A binder at this site had to cover exposed hydrocarbon while accommodating the charged side chains scattered around it, on a surface made of helix, strand and loop. The target was an aldo/keto reductase family protein from the Terrabacteria group, possibly a single domain of it, and the binder was a 125-residue nanobody. All structures and binding outcomes reported here came from prediction, and none was measured.

Target sequence: MEKRKLGKTGLEVSLLGFGGFHLIEIPADRAADLLTTYLDRGGNYLEIAASYGDGESEKKIGEIVKNRRDELVLASKTGVRDAEGAMAEIDRSLKNLQTDHLDIIFMHGVGDEADLEAILKPGGSLEAAKKAKEMGKVKHINILGLQLTASLMF

Starting nanobody: QVQLVESGGGLVQTGGSLRLSCAASGRTSGILLMGWFRQAPGKEREFVSSILWRSGRTFYANSVKGRFTISRDNAKNTVYLQMNSLKAEDTAVYYCAAFSPDSFLDDFDFIYGYWGQGTQVTVSS

Structure prediction before any mutation:
């Protein structure tokens, strides 16, 4: 599968990504089979979120991530806006995905200025994301709008 | 698509003042946040200031508080950075940046999807 550079990160991602939203609708063994097939065909971009099924989507693929982490550009997301809560959610995602780091954390679901203000203000989730990066828990930080999400590729 | 064009950079003496401008064009109706970053030679790009577009709430790096003022003109889709009491350490390329809900995947870690080309500010003693 052909790859391209992801912005200015230095990461190279496959043209087709794997989105984790609809994994909540299928059994864990089927989710694992889908991700395994995607990786076997040369896909490497997994975009998921802590909020998908209240962590169930991340848990369903955690064994595959653990065993094939080096093949992945791994992104997850948090909608939590305070720094303490956002750090806890990042830690939960790492536990569910059975890895010590994400390549990308998105502060997602941004629809208006109030969402941005909550992220940016002192004690907001950006502080947690920056601290997580300093700790090596995430490599890159970004924001994702309310209407933006990964499409299911399968 | 949003294009950002900075202007107003130049050479100024220590203690002097300079005003940077950044005009946004294209699909600007979705812009929620504009800001300024700077990068000195051999250093990482760093946050300077930002402004929420509708409310006008401002944020500043500690190193520029009290000396720099960000403002905007909504009718012109333009953000300004008034830089007073300039120091040698303020010498850098200054970049304008914007966030819209549809902006991502460009410059991670700075959380802005649209960037200008930069304008040089040089403070001489």

Residues were numbered sequentially along each chain, not by an antibody scheme. In the starting model, CDR1 and CDR2 lay against the target helix bearing E113, L116, E117 and L120, while CDR3 reached the strand from H140 to I143 and the loop around K8. Mutations always refer to the nanobody. Each mutant was built on the working design, the best obtained up to that point, and compared with it.

The first mutant combined L33Y in CDR1 with F59L in CDR2. Both original residues rested on target L120, and F59 also touched K121. The predicted consequence for complex formation was a large loss. No reliable pose emerged, so poorer coverage of L120, through added bulk at one position or a missing ring at the other, was only a possible explanation.

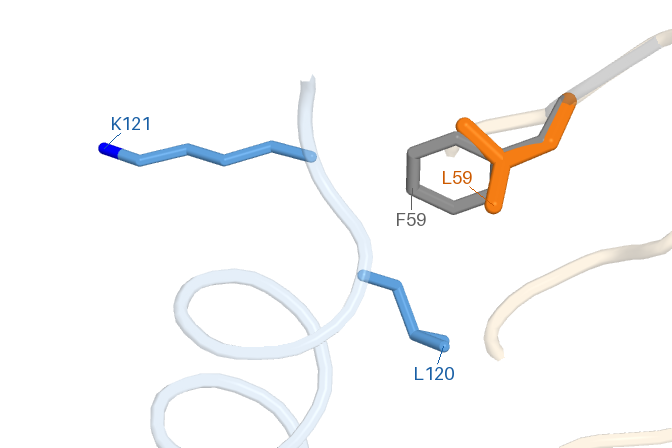
F59L beside target L120 and K121, with the mutant laid onto the earlier pose; old side chains are gray, new ones orange and target residues blue. The close-ups each come from a single predicted structure, whose polar contacts are dashed; the discussion ignores those that don't recur across predictions.

F99W and F104Y both altered CDR3, where F99 lay against target V110, L116 and I143 and F104 had no consistent partner. The pair gave a better predicted binder and became the working design. W99 kept the hydrophobic contacts and reached G145, while Y104 grazed M153. Nanobody L105 also settled against target F106 and A150 and formed a backbone hydrogen bond with M153. The larger ring and the better-seated loop may both have contributed.

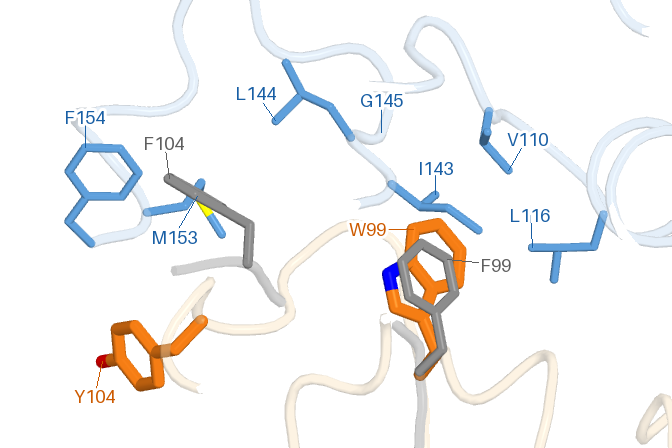
F99W and F104Y with target V110, L116, I143, G145 and M153.

L52I, W99H and D107Y were tested together. L52 lay along target E113, L116 and E117, W99 covered the patch around V110, and D107 formed a salt bridge with K8. Benchmarked against the working design, this mutant ranked far lower for predicted binding. I52 lost L116, H99 lost V110 and G145, and Y107 touched K8 without pairing with its charge. Reduced hydrophobic coverage and the missing salt bridge were both plausible causes.

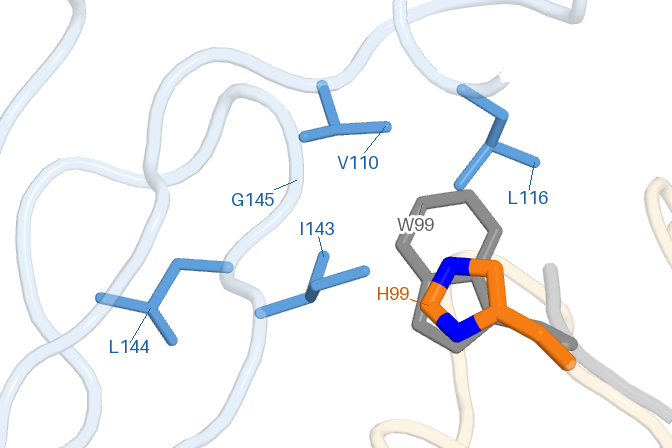
W99H with target V110, L116, I143 and G145.

D107K and D109Y replaced two CDR3 aspartates. D107 paired with target K8, while D109 paired with K133 and hydrogen-bonded to H140 and the backbone of I141. The mutant was predicted to be a much weaker binder. It adopted a different pose, in which neither new residue held a contact. Removing both acids, and putting a lysine where K8 had been engaged, probably spoiled the charge match.

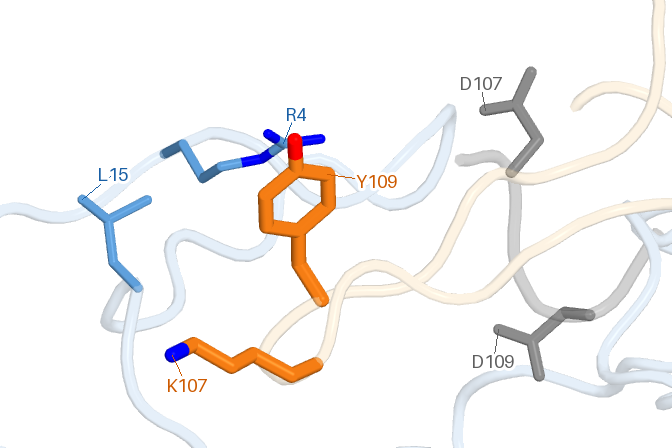
D107K and D109Y near target R4 and L15, with the old binder laid onto the new pose.

L33G removed the side chain that touched target L120, and D109S shortened the residue bound to K133, H140 and I141. Grafting both onto the working design greatly loosened its predicted grip. The model offered no dependable pose. Serine can hydrogen-bond but cannot form a salt bridge, although the loss of the leucine could equally have been responsible.

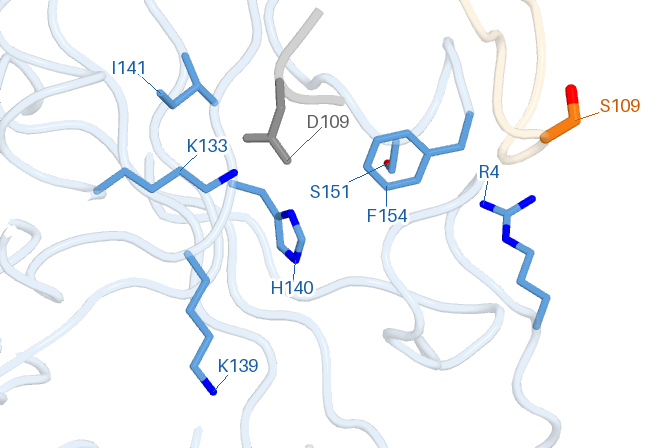
D109S near target K133, H140 and I141, with the mutant laid onto the earlier pose.

L32Y changed a CDR1 residue lying on target D112, E113 and L116, and Y104D changed one that only brushed M153. The predictions showed essentially no difference in complex formation, and the working design was retained. Y32 added contact with V110 and a hydrogen bond to the G111 backbone. D104 had no lasting partner, nanobody L105 lost its hold on target F106 and its bond to M153, and nanobody S55 lost its side-chain bond to E113. Gains and losses may have cancelled.

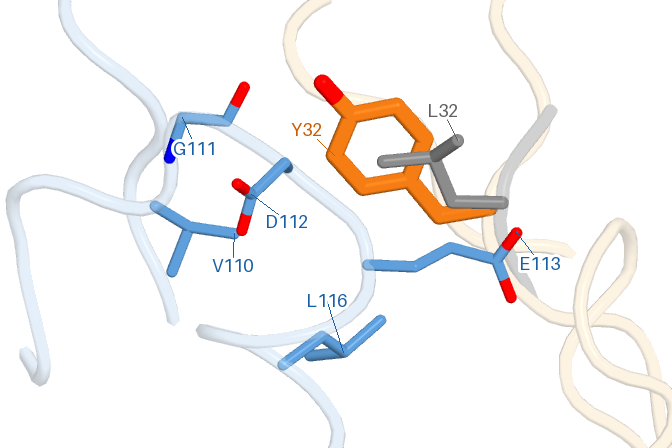
L32Y with target V110, G111, D112, E113 and L116.

L32Y was next combined with W99R and D107P, replacing the leucine beside target L116, the ring on V110 and I143, and the acid paired with K8. The result was a far worse predicted binder, and no trustworthy pose was found. Since Y32 had been tolerated in the preceding mutant, the likelier causes were a charge on the hydrophobic patch and a proline that both removed the acid and constrained the loop.

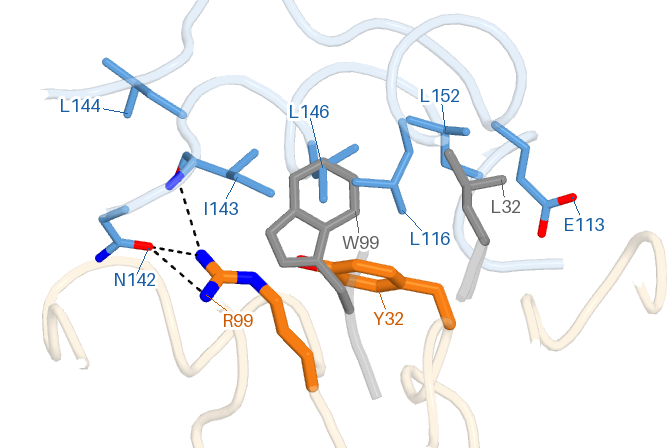
W99R and L32Y with target E113, L116, I143 and L146.

L52I, R57I and D106Y formed the next mutant. L52 lay on the target helix, R57 made a salt bridge with E117, and D106 hydrogen-bonded to K8 through the backbone. This mutant ranked higher for predicted binding and became the working design. I52 kept E113, L116 and E117, I57 rested on E117, and Y106 lightly touched G7, K8 and F154. The R57 salt bridge was thus dispensable in this setting, as were the backbone bonds from nanobody residues 106 and 53. The contacts did not clearly explain the gain.

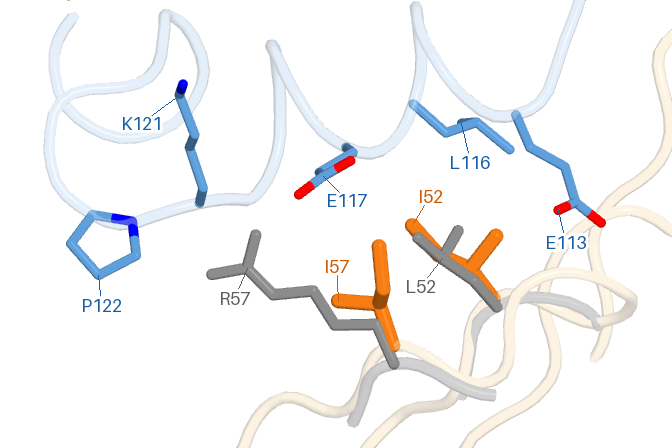
L52I and R57I with target E113, L116, E117 and K121.

L32F and W99I altered two residues that shared target L116, with W99 also covering V110 and I143. The mutant was expected to bind much more weakly than the working design. No pose could be assigned with confidence. Both replacements were hydrophobic, which suggested that size and shape also mattered, and isoleucine may have been too small to span the patch.

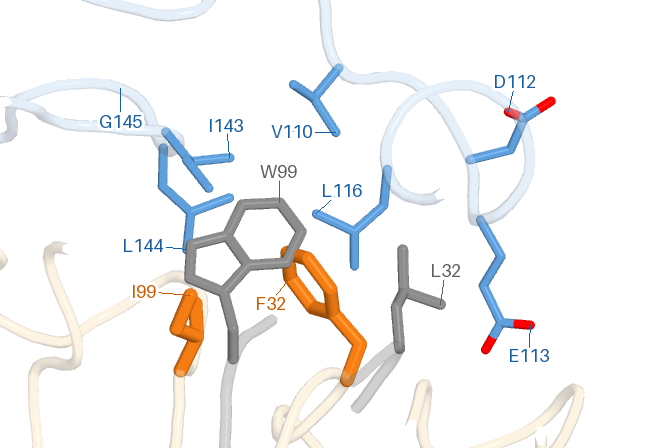
W99I and L32F with target V110, D112, L116 and I143.

L32Y, P101I and D107W replaced the leucine on the target helix, a proline in glancing contact with G145, Q147 and M153, and the partner of K8. Together they sharply loosened the modelled grip. Y32 kept the leucine's contacts, I101 moved against G111, and W107 lay on K8 without a salt bridge. Nanobody D109 also lost its side-chain bond to the I141 backbone. Losing the acid, the proline's restraint or both may have unsettled CDR3.

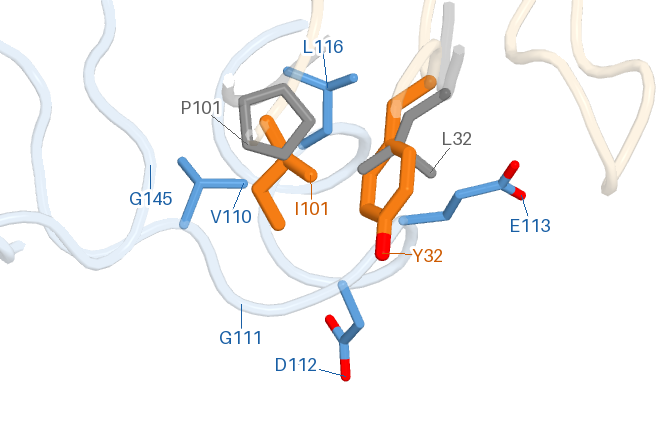
L32Y and P101I with target G111, D112, E113, L116 and G145.

S55A removed a hydroxyl bonded to target E113, and D109Y removed the acid engaging K133, H140 and I141. The computed effect on complex formation was a large loss. A55 kept its backbone bond to E113, but the pose shifted, Y109 held no contact, and the salt bridge from D107 to K8 disappeared. This resembled the earlier D109Y mutant and pointed to the aspartate as an anchor, although S55A was not tested alone.

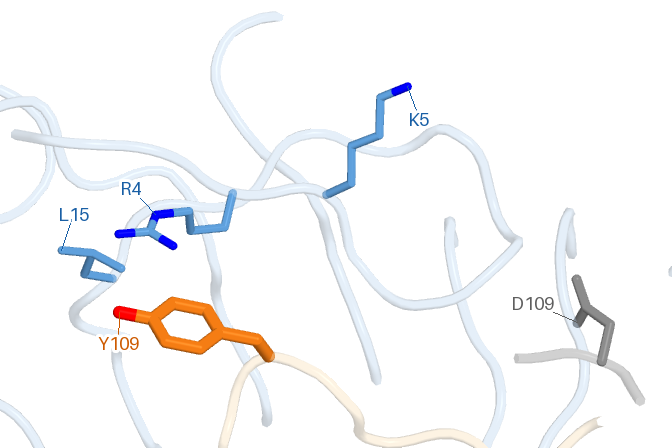
D109Y near target R4, K5 and L15, with the old binder laid onto the new pose.

L32Y and W99R were then tested with D107 left in place, again replacing the leucine and tryptophan that met at target L116. They gave a worse predicted binder. Y32 touched L116 and L146, while R99 hydrogen-bonded to the I143 backbone but left V110 and L116. The K8 salt bridge was also lost. A new polar bond apparently did not compensate for the broad hydrophobic face of the indole.

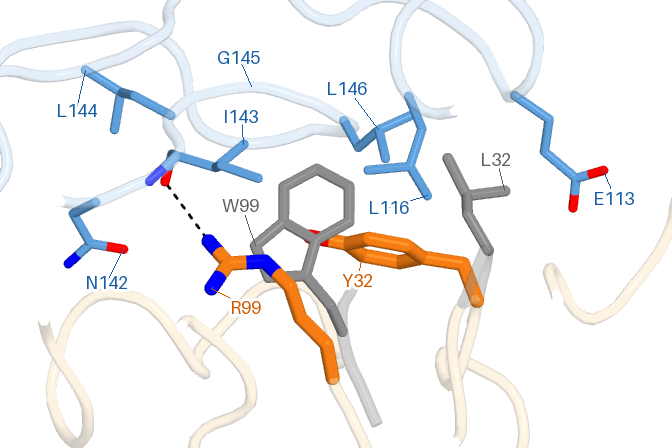
W99R and L32Y with target L116, I143 and L146.

D107S and F108I changed the partner of target K8 and its neighbor, a phenylalanine nestled among target L6, T9, I104, F106, H140 and N142. Against the working design, the mutant ranked lower for predicted binding. S107 exchanged K8 for a backbone bond to N142, and I108 stayed in the pocket but no longer reached target F106. Either the lost charge pair or the incomplete filling could have accounted for the decline.

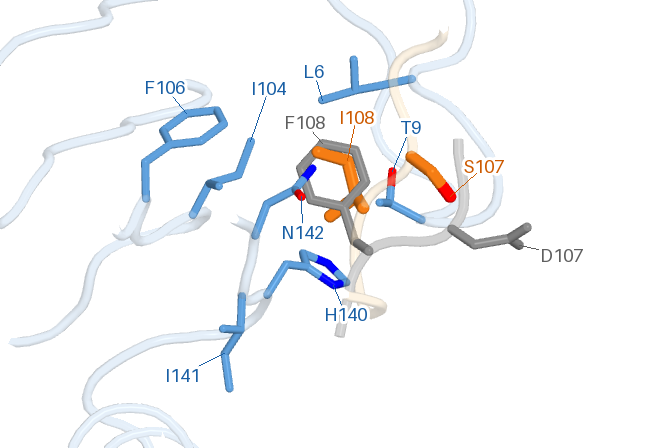
F108I and D107S with target L6, T9, I104, F106, H140 and N142.

L32P replaced the residue on target D112, E113 and L116, and D102G replaced one that skimmed M153. This mutant was a much weaker binder in the predictions and yielded no credible pose. Proline restricts the backbone and glycine frees it, so altered loop shapes were a plausible but unconfirmed cause.

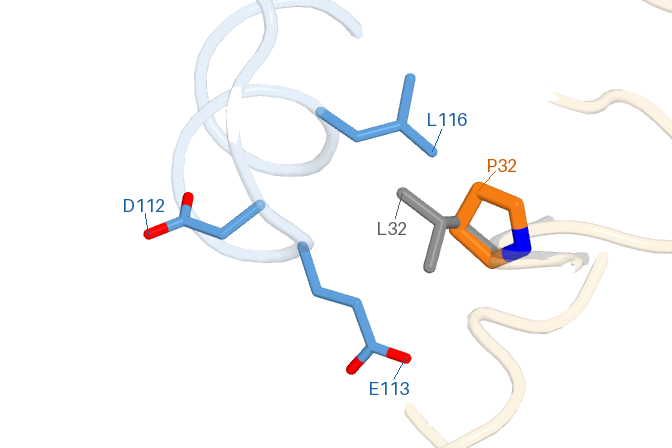
L32P with target D112, E113 and L116.

I52R and D109F replaced the isoleucine on target E113, L116 and E117 and the aspartate at K133, H140 and I141. Introducing them loosened the predicted grip. The nanobody took a different pose, with R52 forming a salt bridge to E117 and F109 lying on G145, L146 and L152 and bonding to G145 through the backbone. These new contacts apparently fell short of replacing the polar network around D109.

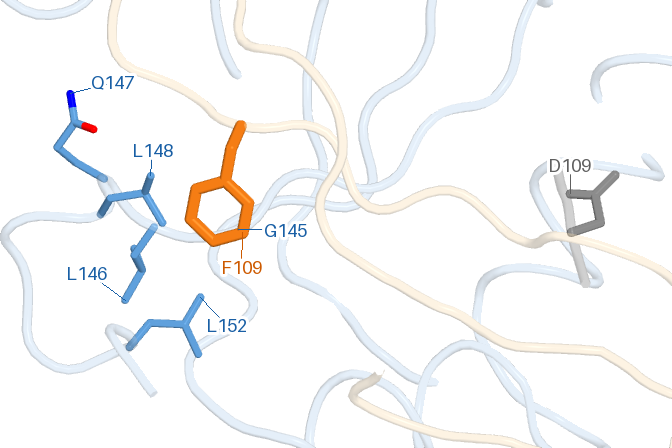
D109F near target G145, L146 and L152, with the old binder laid onto the new pose.

S103D changed a residue at the fringe of target M153, while F108L changed the ring in the pocket containing target L6, I104 and F106. The predicted consequence was a loss in complex formation. D103 grazed L144 and L148, and nanobody Y104 gained contacts with both and with E47. Like isoleucine before it, L108 failed to reach target F106, which supported the inference that this pocket preferred the longer aromatic side chain.

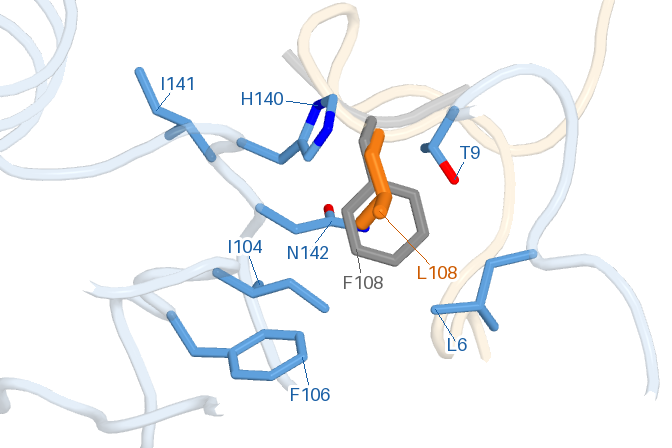
F108L with target L6, T9, I104, F106, H140 and N142.

L105F and Y106G altered adjacent CDR3 residues. L105 contacted target F106, A150, M153 and F154 and bonded to the M153 backbone, whereas Y106 lightly touched G7, K8 and F154. The pair gave a worse predicted binder. F105 touched only L6, and G106 barely reached G7, while nanobody Y104 again found E47, L144 and L148. The loop seemed to have rearranged, perhaps because the ring fitted the leucine's place poorly or because glycine added flexibility.

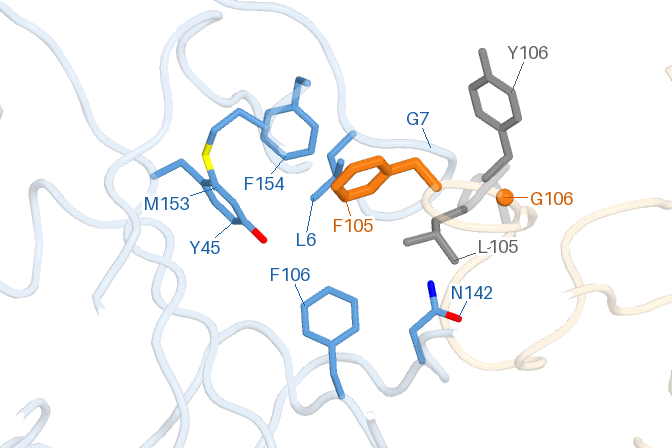
L105F and Y106G with target L6, G7, F106, M153 and F154.

The best design overall therefore carried F99W and F104Y together with L52I, R57I and D106Y. It ranked far above the starting nanobody for predicted binding, and its interface was modelled with confidence.

Final nanobody: QVQLVESGGGLVQTGGSLRLSCAASGRTSGILLMGWFRQAPGKEREFVSSIIWRSGITFYANSVKGRFTISRDNAKNTVYLQMNSLKAEDTAVYYCAAWSPDSYLYDFDFIYGYWGQGTQVTVSS

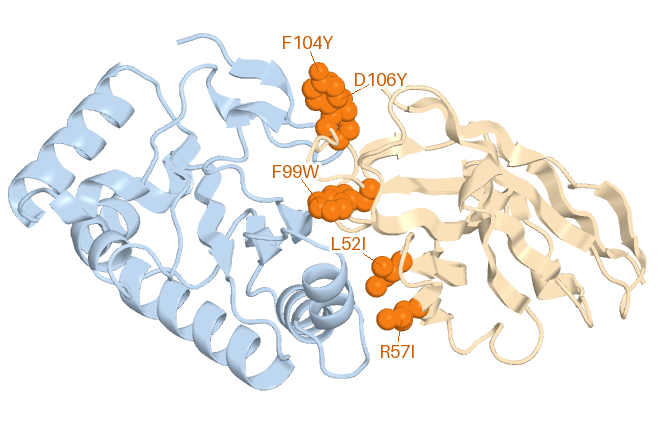
The final complex, with the target in pale blue, the nanobody in pale orange and side chains that differ from the start as orange spheres.

Because every mutant carried several mutations, the preferences at individual positions remained inferences. The predictions favored a CDR3 that paired hydrophobic anchors with acids: tryptophan at 99 over target V110, L116 and I143, leucine at 105 against target F106, A150 and M153, and phenylalanine at 108 in the pocket beside L6. Aspartate was favored at 107 for target K8 and at 109 for K133, H140 and I141. Along the target helix, the favored design placed nonpolar side chains at nanobody positions 32, 33, 52, 57 and 59 and kept S55 bonded to E113, with tyrosine appearing tolerable at 32. The predictions disfavored mutants that removed either aspartate, put a smaller or charged residue at 99, replaced the ring at 108 with an aliphatic side chain, or introduced proline or glycine into the contacting loops.